# Side-chain substitutions in an antibody Fv against a DUF3489 protein

The starting design is an antibody Fv modelled against a DUF3489 domain-containing protein from Sphingomonadaceae, where it covers a highly charged patch of helix, strand and loop. All structures are computed, and every statement about binding rests on a prediction for the interface rather than on a measurement.

Target sequence: MDDIQQTTESVSEAPAPARPSKAAAVIKLLSRNRGATLADIMEATHWQAHSARAFLSGVRKKRELLKEARRTGETSYRLAN

Starting design: VH: QVQLQESGPGLVKPSETLSLTCTVSGFSVEYRALHWVRQAPGKGLEWLGVIDKQGKTQYNTPFTSRLTISVDTSKNQFSLKLSSVTAADTAVYYCAREADDAFDHWGQGTLVTVSS VL: EIVLTQSPDFQSVTPKEKVTITCRASQSVDDYLHWYQQKPDQSPKLLIKHINELESGIPSRFSGSGSGTDFTLTINSLEAEDAATYYCQQTFGSPLTFGQGTKLEIK

Residues are numbered sequentially along each chain, not by an antibody convention. Heavy R32 and R97 face a target helix bearing A39, D40 and E43. Heavy D100, in CDR-H3, forms salt bridges with target R32, R34 and R70, while light H50 and E53 also engage R34 and heavy D101 pairs with R70. Target R71 is met by heavy E98, light T91 and light L96. Beside it, target T72 lies against heavy A33 and D52, and target E74 against heavy K53. Each design is compared with the working design, the best up to that point.

## 1. Light D31E/F92L

With light D31E/F92L, predicted affinity is much higher than at the start. In CDR-L1, D31 has no stable target contact, whereas the longer E31 just reaches target R34. In CDR-L3, residue 92 only grazes target R71 before and after. Bringing a carboxylate nearer the arginine may help, but such faint contacts hardly explain the gain, and neither substitution can be credited alone. Both enter the working design.

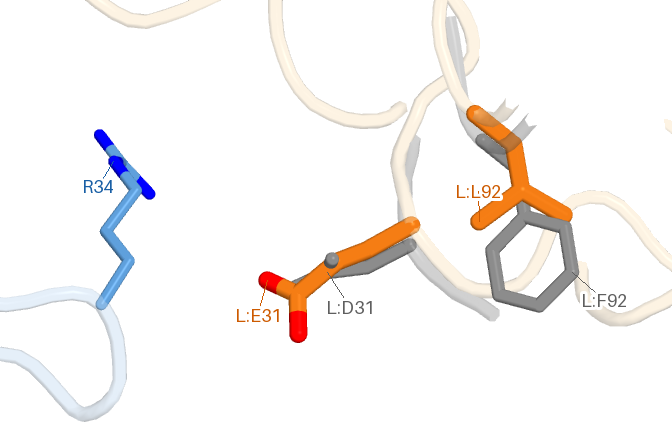
Light D31E/F92L and target R34, with old side chains in gray, new ones in orange and target residues in blue. In every panel, a dashed line is a polar contact in that particular model; the text goes by what most predictions agree on, which may be fewer bonds.

## 2. Heavy D101L

Heavy D101L is predicted to be helpful. In the working design, this CDR-H3 aspartate only skims target R34, R70 and R71. Leucine packs against R70, and light E31 gains a salt bridge with R34. The aliphatic stretch of an arginine can support nonpolar packing, which may be worth more than a poorly engaged charge. L101 is carried forward.

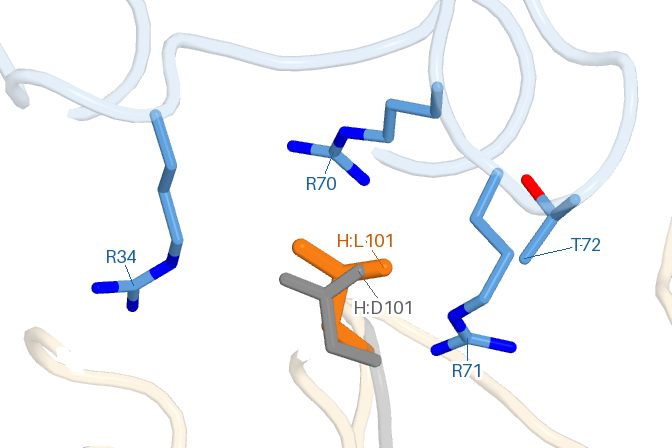
Heavy D101L beside target R34, R70, R71 and T72.

## 3. Heavy R32K

Predicted affinity is much lower with heavy R32K. The CDR-H1 arginine rests on target A39 and here pairs with D40, E43 and E74. Lysine retains only the E43 salt bridge, while light Y32 gains packing on target R34. Conserving the charge is evidently insufficient, although the lost contacts need not be the cause of the drop.

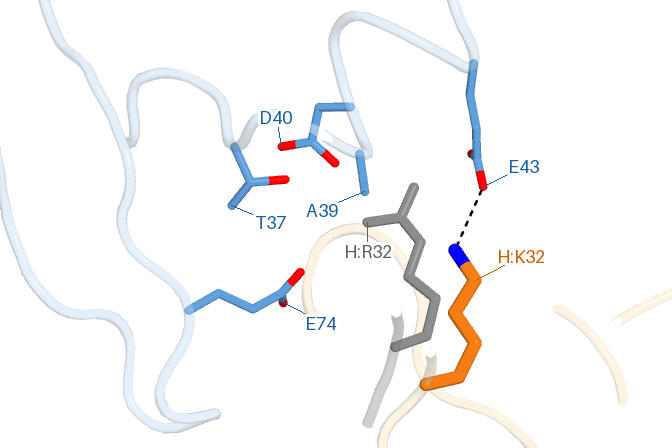
Heavy R32K near target A39, D40, E43 and E74.

## 4. Heavy K53E/light E31W

The combination heavy K53E/light E31W is predicted to be very harmful. Beforehand, K53 in CDR-H2 packs against target E74 and shares a backbone hydrogen bond with T72, while light E31 pairs with target R34. The variant cannot be placed reliably, so its contacts are unknown. Repulsion from E74 and loss of the R34 salt bridge are both plausible contributors.

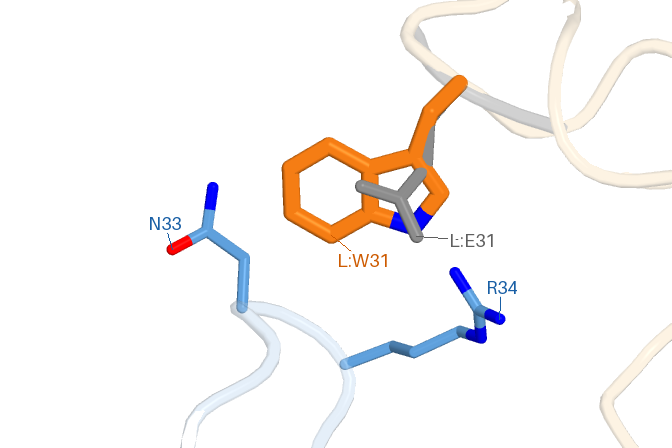
Light E31W, overlaid on the earlier design's pose, with target N33 and R34.

## 5. Heavy A33Y

Heavy A33Y lowers predicted affinity. The CDR-H1 alanine sits against target T72, and tyrosine touches both T72 and E74. However, heavy D52 loses its packing on T72 and heavy K53 its packing on E74. The large ring seems to make its contacts at its neighbours' expense, and alanine stays.

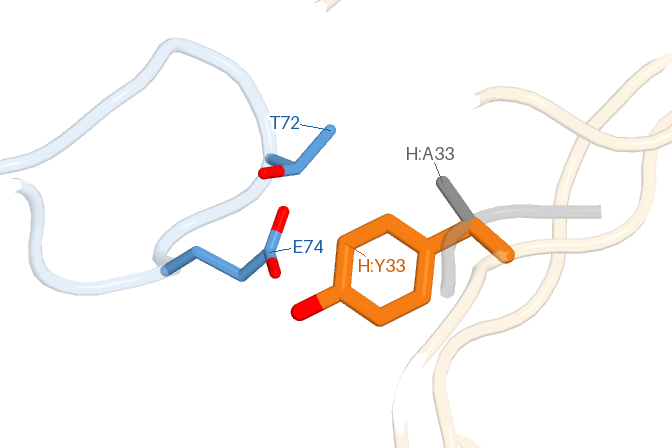
Heavy A33Y with target T72 and E74.

## 6. Light H50Y

Light H50Y gives a much lower predicted affinity. The CDR-L2 histidine both packs against target R34 and hydrogen-bonds to it. Tyrosine keeps only the packing, and the salt bridge from light E31 to R34 also disappears. The compact imidazole may hold this loop arginine in an orientation that suits its other partners.

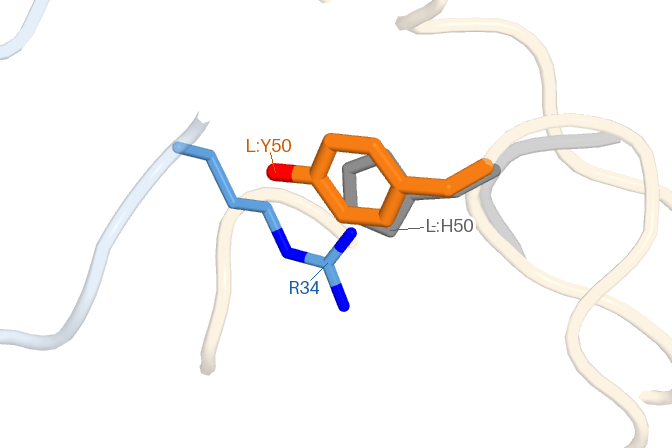
Light H50Y next to target R34.

## 7. Heavy A33N/light L96Q

Together, heavy A33N/light L96Q are predicted to be strongly harmful. Asparagine lies against target E74 where alanine meets T72, and the CDR-L3 glutamine gives up leucine's packing on target R71, merely brushing T72. Heavy E98 loses its R71 salt bridge and ends up near the like-charged E74, while heavy D52 no longer packs against T72. Relief of a like-charge approach between heavy D104 and target E43 apparently cannot compensate. The effects of the two substitutions are not separable.

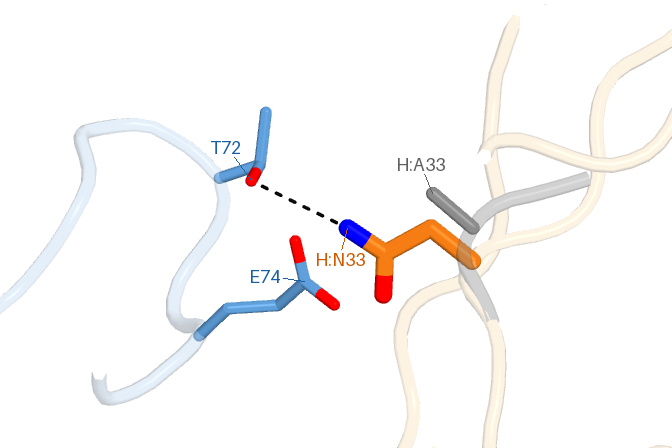
Heavy A33N with target T72 and E74.

## 8. Light H50Y/L92E

For light H50Y/L92E, predicted affinity is far lower. Y50 again keeps its packing on target R34 without the hydrogen bond, and light E31 loses its salt bridge. E92, like leucine, scarcely meets target R71. Heavy K53 gains a salt bridge with target E74, but heavy A33 and D52 lose their T72 packing. Since H50Y alone produces a large drop, little can be concluded about L92E.

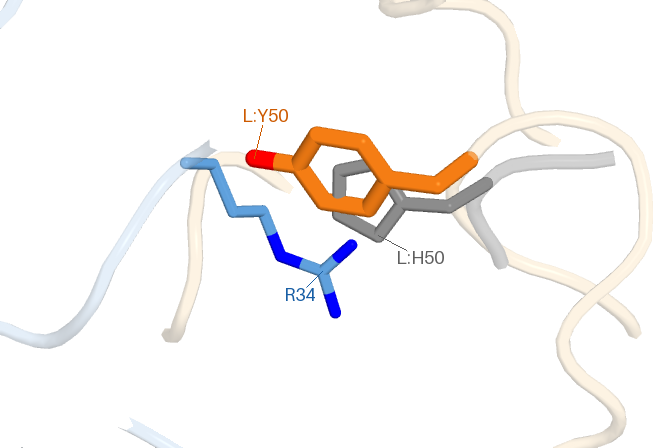
Light H50Y, from the paired substitution, beside target R34.

## 9. Light H50I/T91W

Light H50I/T91W is predicted to be very harmful. Isoleucine packs against target R34 but cannot supply histidine's hydrogen bond, while W91 preserves the backbone hydrogen bond to target R71. Heavy L101 gains packing on R34, yet salt bridges vanish between heavy E98 and R71, heavy D100 and R70, and light E31 and R34. Either substitution could be disturbing this charged network.

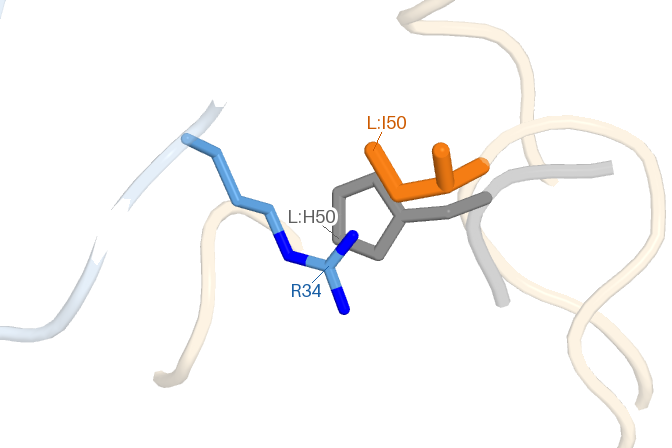
Light H50I next to target R34.

## 10. Heavy R32I

Heavy R32I is predicted to be harmless, with affinity about unchanged. Isoleucine makes no persistent target contact, giving up arginine's packing on A39 and its salt bridges with D40, E43 and E74. Heavy A33 and D52 also lose their packing on target T72. The contacts do not explain why this is tolerated when lysine is not, but those salt bridges appear dispensable here. The working design keeps arginine.

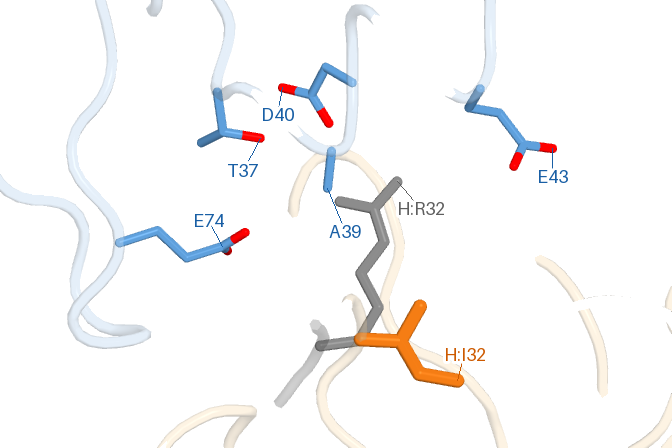
Heavy R32I near target A39, D40, E43 and E74.

## 11. Heavy Y31F

Predicted affinity is higher with heavy Y31F. The CDR-H1 tyrosine makes only glancing contact with target A39 and E74, whereas phenylalanine settles on A39, M42 and E43 of the helix. Heavy K53 also gains a salt bridge with E74. Removing the hydroxyl probably lets the ring lie against the helix without burying a polar group. F31 joins the working design.

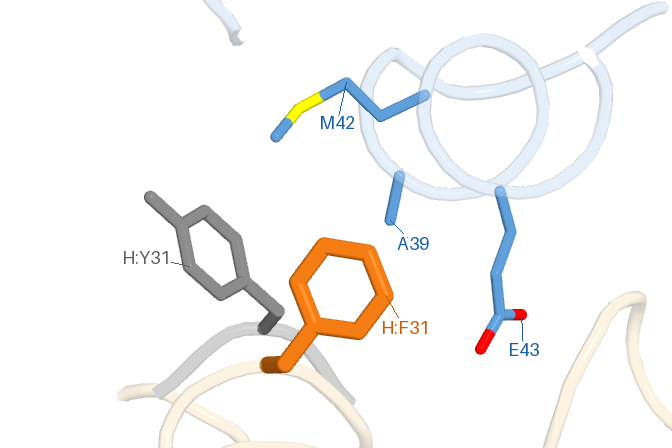
Heavy Y31F with target A39, M42 and E43.

## 12. Heavy D100Y

Heavy D100Y makes predicted affinity much lower. Aspartate pairs with target R32, R34 and R70, despite lying close to the acidic D40. With tyrosine, no dependable pose emerges. A bulky neutral ring presumably cannot replace a small anion among these arginines.

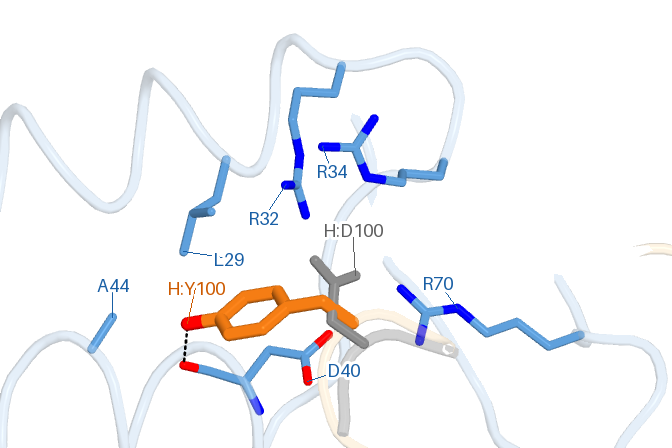
Heavy D100Y among target L29, R32, R34, D40, A44 and R70.

## 13. Heavy D100Q

The substitution heavy D100Q is predicted to be severely harmful. The variant's placement is too uncertain to assign new contacts. Glutamine is polar and smaller than tyrosine, but it too lacks the charge for aspartate's salt bridges to target R32, R34 and R70. This suggests that the missing carboxylate matters, beyond any problem of aromatic bulk.

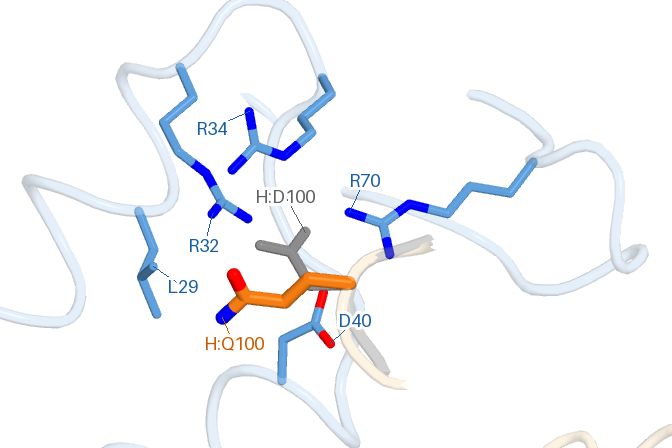
Heavy D100Q, overlaid on the earlier design's pose, with target R32, R34, D40 and R70.

## 14. Heavy R32Q

With heavy R32Q, predicted affinity is lower. Glutamine loses arginine's salt bridges to target D40 and E43 and only grazes A39. Heavy D100 gains packing on D40, but heavy F31 loses its seat on A39, M42 and E43. In this background, arginine may help to position the neighbouring ring, a role not examined by R32I, which has tyrosine at heavy 31.

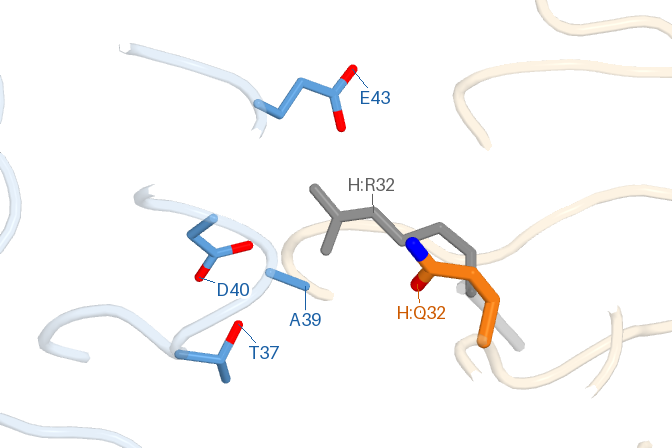
Heavy R32Q near target T37, A39, D40 and E43.

## 15. Heavy D100R

Predicted affinity is far lower for heavy D100R. The aspartate that pairs with target R32, R34 and R70 becomes a long cation, and the model finds no trustworthy arrangement of the complex. Lost attraction and added repulsion probably outweigh any benefit from facing target D40.

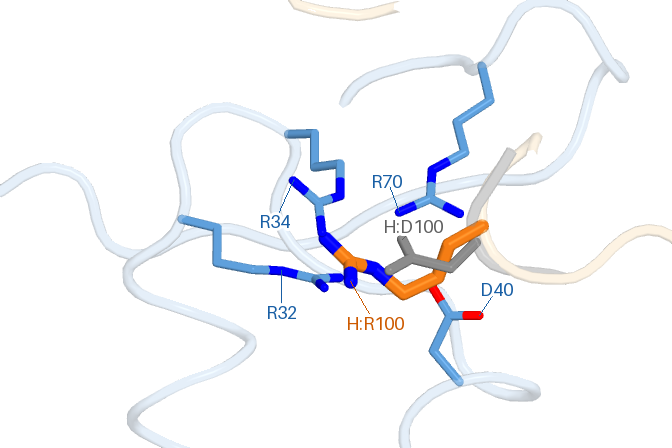
Heavy D100R, overlaid on the earlier design's pose, with target R32, R34, D40 and R70.

## 16. Heavy R32K/L101W

Heavy R32K/L101W is predicted to be strongly harmful. Lysine keeps none of arginine's contacts with target A39, D40 and E43, and heavy F31 again loses its packing on the helix. Tryptophan extends leucine's packing on target R70 to include R71. Because R32K alone causes a large drop in an earlier background, the effect of W101 remains open.

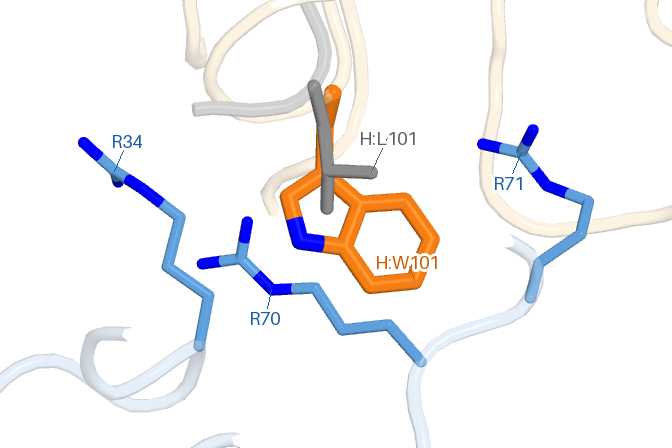
Heavy L101W beside target R34, R70 and R71.

## 17. Heavy K53R

Heavy K53R leaves predicted affinity essentially unchanged. Both lysine and arginine pack against target E74 and form a salt bridge with it, so either long cation seems to serve. The working design retains lysine.

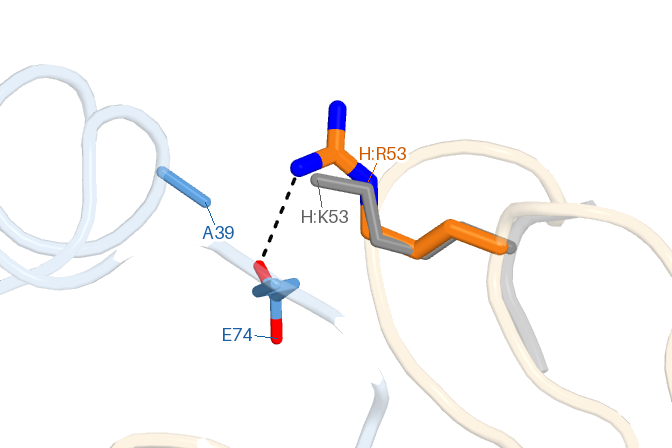
Heavy K53R with target A39 and E74.

## 18. Heavy F31M/light S94D

The pair heavy F31M/light S94D is predicted to be harmful. Methionine preserves phenylalanine's packing on target A39 and E43 but not on M42. In CDR-L3, aspartate packs against target R71, which serine only brushes. A flexible chain may cover the helix less well than a ring, although a cost from S94D cannot be excluded. Neither substitution is kept.

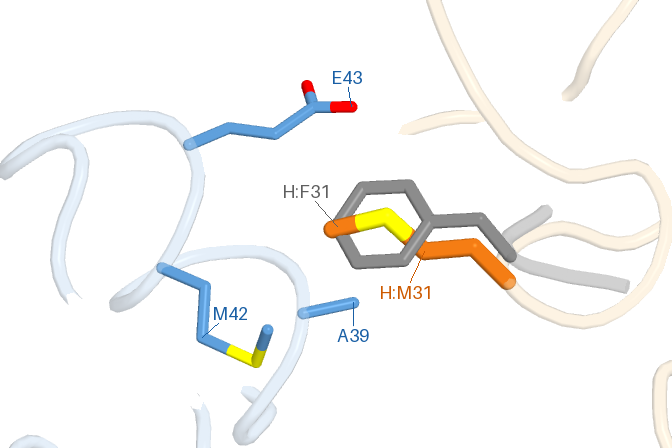
Heavy F31M with target A39, M42 and E43.

## The best design and what the target favours

The best of the series is design 11, which carries heavy Y31F/D101L and light D31E/F92L. Its predicted affinity is much higher than that of the starting design, and its interface is modelled with confidence.

Final design: VH: QVQLQESGPGLVKPSETLSLTCTVSGFSVEFRALHWVRQAPGKGLEWLGVIDKQGKTQYNTPFTSRLTISVDTSKNQFSLKLSSVTAADTAVYYCAREADLAFDHWGQGTLVTVSS VL: EIVLTQSPDFQSVTPKEKVTITCRASQSVDEYLHWYQQKPDQSPKLLIKHINELESGIPSRFSGSGSGTDFTLTINSLEAEDAATYYCQQTLGSPLTFGQGTKLEIK

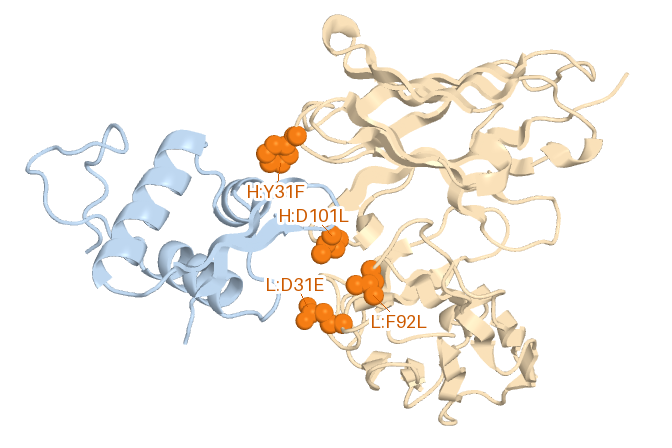
The whole final complex, with the target in pale blue, the binder in pale orange and the side chains that differ from the start as orange spheres.

The predictions favour a binder that surrounds the target's arginines with acidic side chains and close packing. Aspartate at heavy 100, facing target R32, R34 and R70, is the clearest preference. Target R34 is also best served by a hydrogen-bonding histidine at light 50, accompanied by glutamates at light 31 and 53. At heavy 101, leucine against target R70 is preferred to another aspartate. Heavy E98, light T91 and light L96 hold target R71, although their individual contributions are untested.

On the acidic side of the site, the predictions favour phenylalanine at heavy 31 against target A39, M42 and E43, with arginine beside it at heavy 32. Isoleucine is tolerated at heavy 32 in an earlier background, so the preference there is not simply for charge. Heavy 33 is best left as a small alanine, and either lysine or arginine at heavy 53 suits target E74.

The changes to avoid, by these predictions, are removing or reversing the charge at heavy 100, putting tyrosine at light 50 or heavy 33, and placing lysine or glutamine at heavy 32. Several of these also cost other binder residues their contacts, so a side chain is best judged by what it preserves around it as well as by what it touches.